The target is a DUF4440 domain-containing protein from Rhodanobacteraceae.

Target sequence: MCKPYLFRIGTRCVAVLSMTTLSVHAATAVARAGANETGRSEAAVIAVDQHWLAAELDGDTAWLDGMLLPEYRSVGADGVVHAKAAILAHAVKNRGNDAERRKVDTWLKAHPSGKAVVIHGDTAILTFYDPQLGAANGVRSSDIFVYAGGRWHALYS

Starting binder sequence: MSEEEEEEEEEKIIIKILKEAKEEALKAGDAFLFLDPITSIFEDYPDNSEIYEEILEVFEEMMKKFPPEEAKEIKEAYEKVMRKREEEKKE

Predicted structure:
Amino acid sequence: MCKPYLFRIGTRCVAVLSMTTLSVHAATAVARAGANETGRSEAAVIAVDQHWLAAELDGDTAWLDGMLLPEYRSVGADGVVHAKAAILAHAVKNRGNDAERRKVDTWLKAHPSGKAVVIHGDTAILTFYDPQLGAANGVRSSDIFVYAGGRWHALYS
Amino acid sequence: MSEEEEEEEEEKIIIKILKEAKEEALKAGDAFLFLDPITSIFEDYPDNSEIYEEILEVFEEMMKKFPPEEAKEIKEAYEKVMRKREEEKKE
């Protein structure tokens, strides 16, 4: 039953919703994601979320450390809570882990997700949902971001 | 580049994570910020003496600086880590 617990982005070794690895082609996606991540816009929030997935899979703890707020917490599908430092430590273990990348890719293909962003002032909520059920009835998880220091930071998931 | 250099780099990153988790836990008055990553880190690096020493150092500081109720939880986690380490030495 471990696999039914893989709906949470960022705190589980496989629970990631935005796995478009082709769009995260290292040279092109990284260069433009930086420029596209600082706007007070839905597109910037989605770009940060996509970078977050890539950084966890790559073990890019420097980027994760700057993006995650110190008080960040996640709640997984099983109700388990994780702090920022656990996210960073998990990311280190992903370096060179092709099996984990395949597991994430397989899961994302089997569980396609819709995304909806609501921005209110300096707060953004990115909601992931089952496209067959829609945003109202199919909510799977959410990421809450706070805009500060010219960028979006994750506060709660 | 070499496996040795990668392992030393990974070790330095983990130690930095531990030190930062301690500082944030103390600042927030919330031991969970430190305790949450400890179990995972110990499970992932059970034979790394540098990481182990850092974990112990942080536990000792946390037990001194947190209120008694939270220090008990911290002490219980510390004792668990010590027992696991002793079991691995008997291998």
């Amino acid at each position: 039953m471990c696999k039914p617990y893989l709906f949470r982005i960022g705190t589980r070794c496989v629970a990631v919703l935005s796995m478009t690895t082709l769009s995260v082609h290292a040279a092109t996606a990284v260069a433009r994601a930086g420029a596209n991540e600082t706007g007070r816009s839905e597109a910037a929030v989605i770009a940060v979320d996509q970078h977050w997935l890539a950084a966890e899979l790559d073990g890019d703890t420097a980027w994760l450390d700057g993006m995650l707020l110190p008080e960040y917490r996640s709640v997984g599908a099983d109700g388990v809570v994780h702090a920022k430092a656990a996210i960073l430590a998990h990311a280190v273990k992903n370096r060179g882990n092709d099996a984990e990348r395949r597991k994430v890719d397989t899961w994302l293909k089997a569980h396609p997700s819709g995304k909806a962003v609501v921005i209110h002032g300096d707060t953004a909520i990115l909601t992931f949902y089952d496209p067959q059920l829609g945003a109202a009835n199919g909510v799977r998880s959410s990421d809450i971001f706070v805009y500060a220091g010219g960028r979006w930071h994750a506060l709660y998931s | 580049m070499s496996e040795e250099e990668e392992e030393e780099e990974e070790e330095k990153i983990i130690i930095k994570i531990l030190k930062e988790a301690k500082e944030e836990a103390l600042k927030a008055g919330d031991a969970f910020l430190f305790l949450d990553p400890i179990t995972s880190i110990f499970e992932d690096y059970p034979d790394n003496s540098e990481i182990y020493e850092e974990i112990l150092e942080v536990f000792e500081e946390m037990m001194k600086k947190f209120p008694p109720e939270e220090a008990k939880e911290i002490k219980e986690a510390y004792e668990k880590v010590m027992r696991k380490r002793e079991e691995e030495k008997k291998e």

Every structure and every effect on binding described here comes from computation, not from experiment.

## Candidate 1: Ala21Trp and Asp36Phe

If the binder takes on Ala21Trp and Asp36Phe, its predicted engagement with the target is severely impaired relative to the starting design, which serves as the reference.

In the reference, Ala21 of binder helix 1 only grazes target Ala85. Asp36, in helix 2, hydrogen-bonds to target His82 and the backbone of Ala83. The candidate cannot be placed reliably on the target. Tryptophan may be too bulky, and the phenylalanine side chain cannot make aspartate's hydrogen bonds, but either change could be responsible.

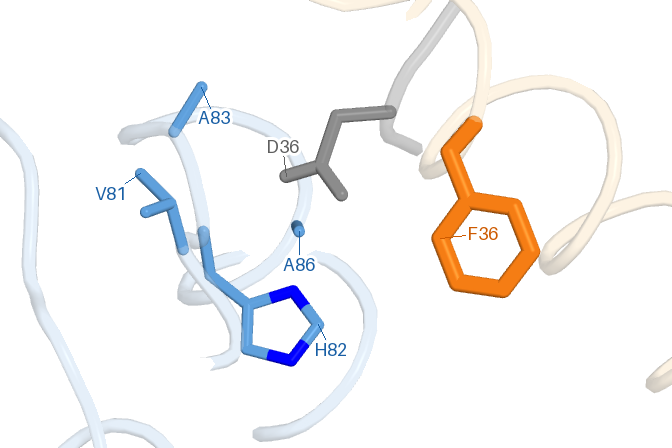
Asp36Phe laid onto the reference pose near target Val81, His82, Ala83 and Ala86, with the old side chain gray, the new one orange and target residues blue. These views use one predicted model apiece and draw its polar contacts as dashes; some don't hold up in repeat predictions, and the text doesn't count them.

## Candidate 2: Glu20Arg and Asp44Asn

Flag on Glu20Arg with Asp44Asn: a large predicted loss of affinity.

Binder Glu20, in helix 1, sits near the similarly charged target Asp65, while Asp44, in helix 2, rests against target Lys93. Arginine could in principle pair with Asp65, but the binder docks differently. Arg20 meets target Val146, and Asn44 lies against target Val75 and Gly79 and hydrogen-bonds to the Gly76 backbone. Which replacement drives the move is unresolved, and neither is kept.

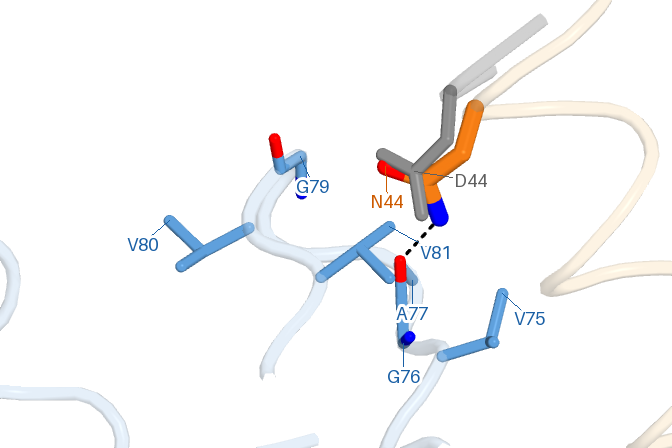
Asp44Asn, with the old binder laid onto the new pose, beside target Val75, Gly76, Gly79 and their neighbors.

## Candidate 3: Glu10Lys and Glu24His

The bottom line on Glu10Lys with Glu24His is much poorer predicted binding.

Both positions are in binder helix 1, where Glu10 touches target Val92 and Glu24 touches target Pro70. No dependable binding arrangement emerges after the replacements. A lysine near target Lys93 and Arg95 might be repelled, though its effect cannot be separated from the histidine's. The reference stands.

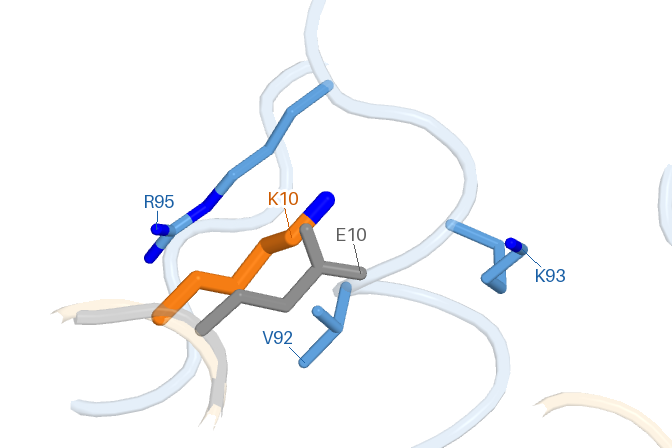
Glu10Lys laid onto the reference pose near target Val92, Lys93 and Arg95.

## Candidate 4: Phe32Gln

For Phe32Gln, the model expects binding to fall sharply.

Phe32, in binder helix 2, covers target Val81, His82 and Ala83, where a strand runs into a loop. Glutamine finds no lasting contact, and binder Pro37 also loses target Ala86. This lone replacement suggests that the broad, nonpolar ring anchors helix 2 in a way a flexible amide cannot. Phe32 stays.

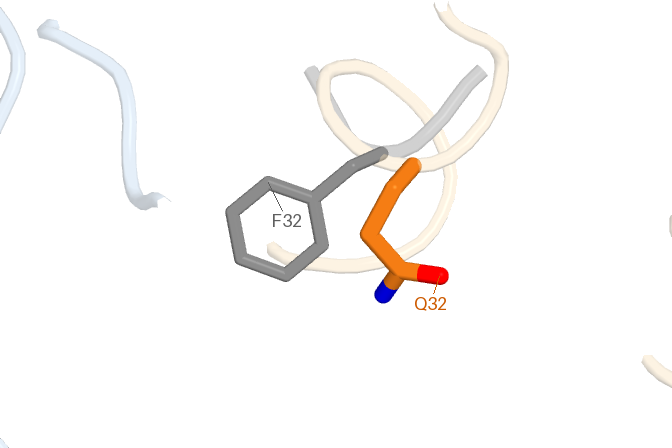
Phe32Gln, with the old binder laid onto the new pose and no target residue close enough to draw.

## Candidate 5: Ile13Tyr and Asp36Ser

With Ile13Tyr and Asp36Ser, predicted affinity for the target decreases greatly.

Ile13, in binder helix 1, lies against target Thr61, and tyrosine reaches target Val92 as well. Ser36 keeps the hydrogen bond to the target's Ala83 backbone but gives up His82. Elsewhere, binder Ile14 loses target Val92, while binder Asp44 gains hydrogen bonds to target His90 and Lys93. The loss of His82 may outweigh these additions, although the tyrosine could also be at fault. Neither replacement is kept.

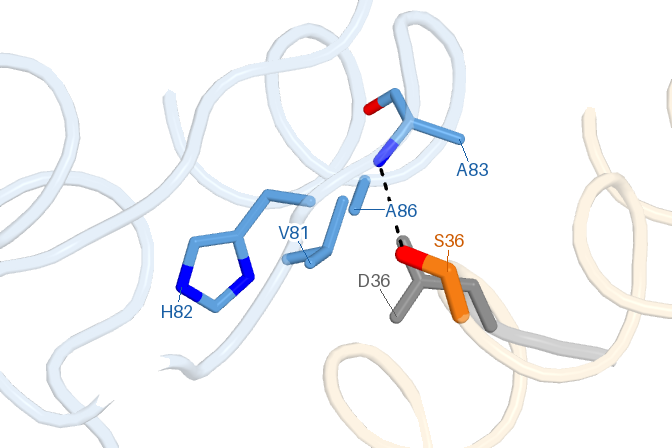
Asp36Ser beside target Val81, His82, Ala83 and Ala86.

## Candidate 6: Ile13Glu

If the binder takes on Ile13Glu, its engagement with the target is predicted to be enhanced.

Where isoleucine simply rests against target Thr61, glutamate hydrogen-bonds to it, lies along target Val92 and forms a salt bridge with target Arg95. The site seems to suit a carbon stem ending in a negative charge, which can serve both the nonpolar and the polar neighbors. Binder Asp44 also gains a backbone hydrogen bond to target Lys93, while binder Glu24 leaves target Pro70. This candidate becomes the reference.

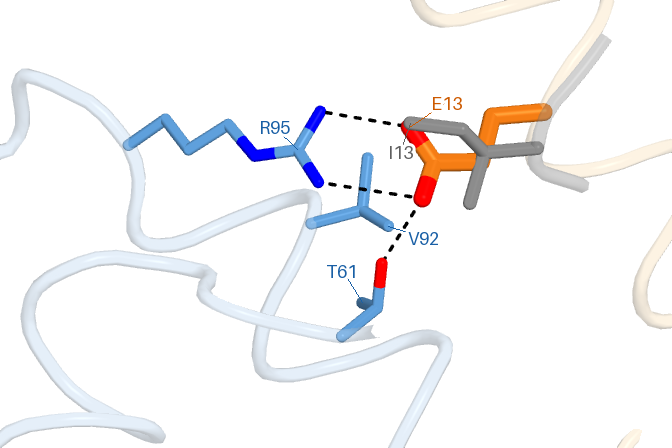
Ile13Glu beside target Thr61, Val92 and Arg95.

## Candidate 7: Phe32Pro and Asp36Leu

Flag on Phe32Pro with Asp36Leu: a predicted loss of affinity.

Binder Phe32 spans target Arg73 and Val81 through Ala83 in the reference, whereas proline holds no stable contact. Leu36 touches target Val81 and Ala83 but cannot reproduce the hydrogen bonds to His82 and the Ala83 backbone. A new contact between binder Leu33 and target Glu71 apparently does not compensate. Both replacements remove interactions, so the cost cannot be apportioned, and both are dropped.

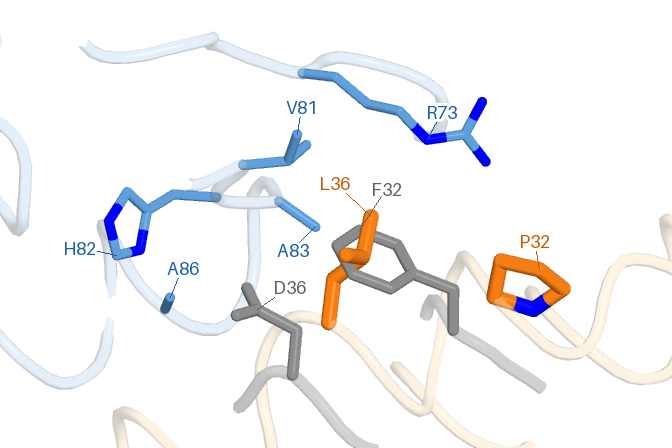
Phe32Pro and Asp36Leu near target Arg73, Val81, His82, Ala83 and Ala86.

## Candidate 8: Glu10Tyr and Ile17Val

The bottom line on Glu10Tyr with Ile17Val is far weaker modelled binding.

In binder helix 1, Tyr10 keeps glutamate's contact with target Val92 and adds Lys93. Val17 touches target Ala85 and Leu88, as isoleucine does. Meanwhile, binder Asp44 loses its backbone hydrogen bond to Lys93, and binder Tyr45 loses contact with the same residue. Tyr10 may compete for that lysine, or the shorter valine may fill its hydrophobic site less well. The reference is unchanged.

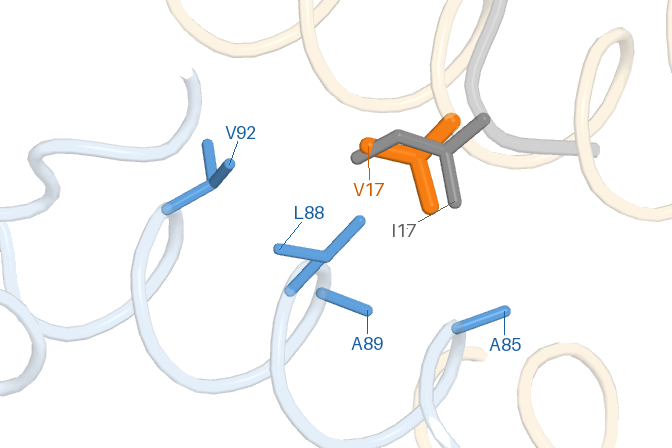
Ile17Val beside target Ala85, Leu88, Ala89 and Val92.

## Candidate 9: Ser40Ala and Val58Leu

For Ser40Ala with Val58Leu, the model expects binding to rise.

Ser40, in binder helix 2, only skims target His82 and Ala86, while alanine settles against Ala86 and His90. A small nonpolar side chain plausibly suits this close approach between helices, and alanine also favors helical structure. Position 58, in binder helix 3, has no persistent target contact with either residue, though an indirect contribution remains possible. A few contacts lapse, including that of binder Phe32 with target Arg73. Both replacements enter the new reference.

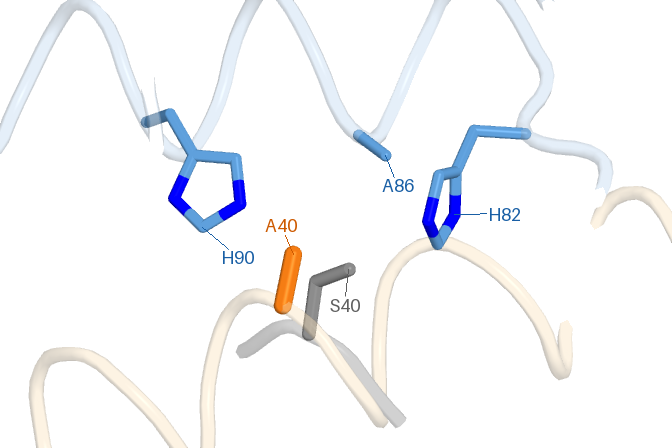
Ser40Ala beside target His82, Ala86 and His90.

## Candidate 10: Glu43Leu and Glu91Ile

With Glu43Leu and Glu91Ile, affinity for the target is expected to decrease.

Glu43, in binder helix 2, brushes target His90, and Glu91, at the binder's C-terminus, forms a salt bridge with target Lys3. Neither hydrophobic substitute stays in contact with the target, and binder Ala40 loses His90. The missing salt bridge or the looser fit at His90 could each explain the decline. Both glutamates stay.

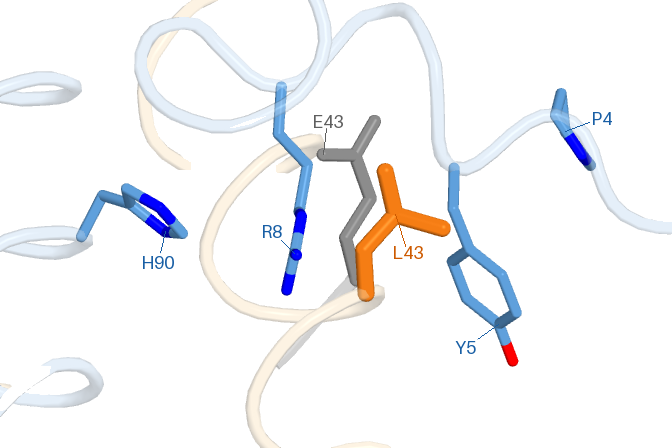
Glu43Leu near target Pro4, Tyr5, Arg8 and His90.

## Candidate 11: Glu13Val and Phe32Ser

If the binder takes on Glu13Val and Phe32Ser, its modelled engagement with the target is impaired.

Val13 retains target Val92 but loses Thr61 and the salt bridge to Arg95. Ser32 trades the ring's contact with target Val81 and His82 for hydrogen bonds to target Arg73. The binder shifts, and its Asp36 abandons target His82 and the Ala83 backbone for a salt bridge with Arg73. These new polar contacts appear to be an inadequate exchange, consistent with the single replacements at 13 and 32. The reference stands.

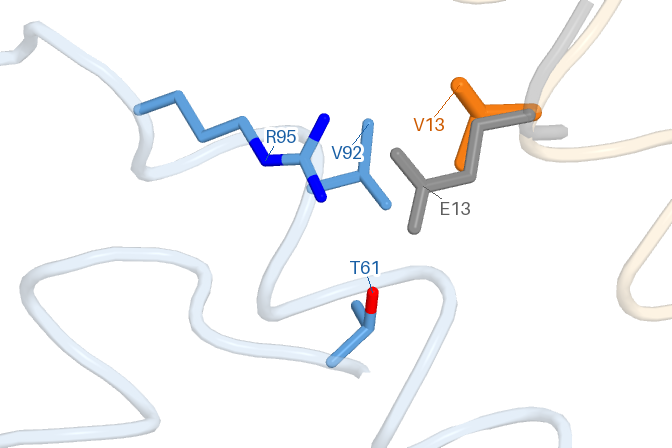
Glu13Val beside target Thr61, Val92 and Arg95.

## Candidate 12: Ile41Leu

Flag on Ile41Leu: a large predicted drop in affinity.

Ile41, in binder helix 2, sits against target Ala89. Leucine keeps that contact and also reaches target Lys93. However, binder Ala40 loses target Ala86 and His90, and binder Asp44 loses its backbone hydrogen bond to Lys93. The two side chains are the same size, so shape is the likely issue: leucine branches farther from the backbone and may keep the helices from seating closely. Ile41 stays.

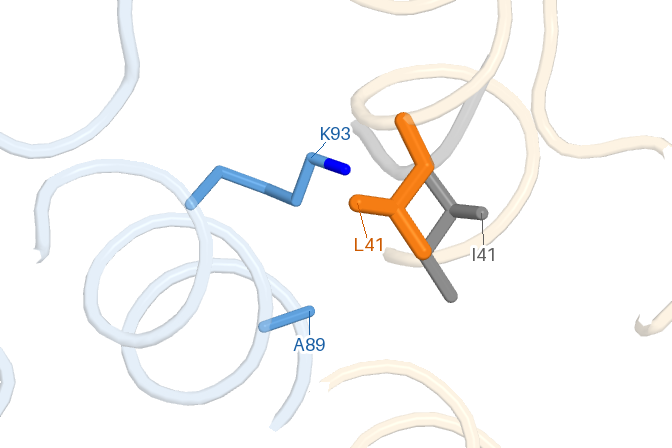
Ile41Leu beside target Ala89 and Lys93.

## Candidate 13: Glu20Met

The bottom line on Glu20Met is poorer predicted binding.

Methionine removes the like-charge pairing between binder position 20 and target Asp65, which it now only grazes. Binder Phe32 also regains target Arg73. These contacts do not explain the loss, but the result cautions against assuming that an apparent repulsion is worth removing. Glu20 stays.

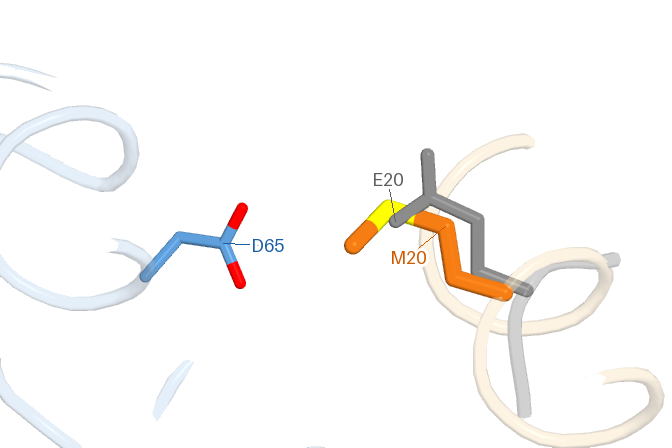
Glu20Met beside target Asp65.

## Candidate 14: Asp44Gln

For Asp44Gln, the model expects binding to fall.

In the reference, binder Asp44 hydrogen-bonds to target His90, rests against target Lys93 and makes a backbone hydrogen bond to it. Glutamine preserves the Lys93 interactions but loses the His90 bond. Binder Ala40 also leaves target Ala86, and binder Tyr45 leaves Lys93. A short, negatively charged side chain seems better matched to this histidine and lysine than a neutral amide. Asp44 stays.

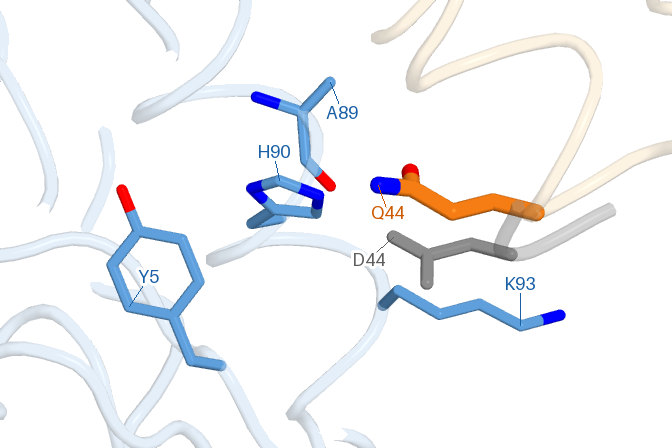
Asp44Gln beside target Tyr5, Ala89, His90 and Lys93.

## Candidate 15: Glu88Arg

With Glu88Arg, predicted affinity for the target decreases.

Position 88, in binder helix 4, makes no sustained target contact as either glutamate or arginine, so direct contacts offer no explanation. The charge reversal might act at longer range or on the binder's own structure. It is not kept.

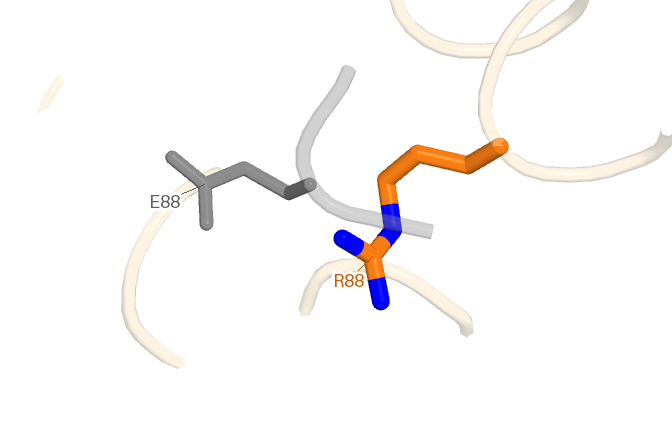
Glu88Arg, with the old binder laid onto the new pose and no target residue near enough to draw.

## The resulting design

The best design overall is candidate 9, which carries Ile13Glu, Ser40Ala and Val58Leu. It is predicted to bind better than the starting design, and its interface is modelled with confidence.

Final binder sequence: MSEEEEEEEEEKEIIKILKEAKEEALKAGDAFLFLDPITAIFEDYPDNSEIYEEILELFEEMMKKFPPEEAKEIKEAYEKVMRKREEEKKE

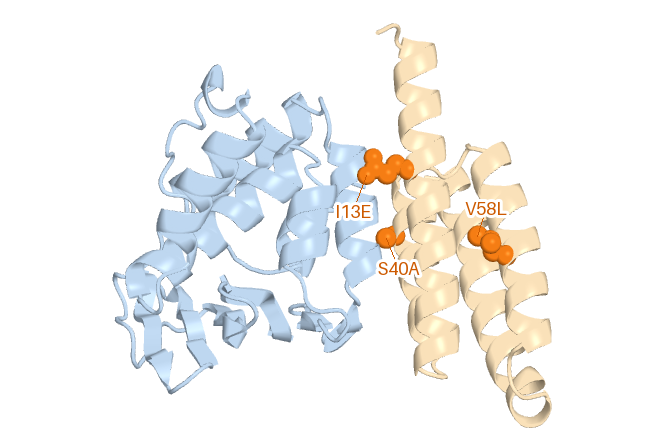
The whole final complex, with the target pale blue, the binder pale orange and the side chains that differ from the start as orange spheres.

## What this target wants

The predictions favor two binder helices laid against the target's Ala85 to Lys93 helix and the neighboring Val81 to Ala83 segment. On binder helix 1, they favor glutamate at 13, linking target Thr61, Val92 and Arg95. Beside it, Ile14 and Ile17 cover the nonpolar surface of target Ala85, Leu88, Ala89 and Val92, although neither is tested alone.

On binder helix 2, the clearest preferences are phenylalanine at 32 over target Val81 and His82, isoleucine at 41 against target Ala89, and aspartate at 44 by target His90 and Lys93. Paired replacements give less direct support to a small nonpolar residue at 40 and to aspartate at 36, which hydrogen-bonds to target His82 and the Ala83 backbone. The same caveat applies to keeping binder Glu10 by target Val92 and binder Glu91 by target Lys3.

The predictions argue against removing the ring at 32, changing the branching at 41, or trading hydrogen-bonding carboxylates for neutral side chains. They also discourage treating acidic binder residues as expendable because they look repulsive or idle, as Glu20 and Glu88 do. An added contact is no assurance of better predicted binding, especially when neighboring residues lose their own.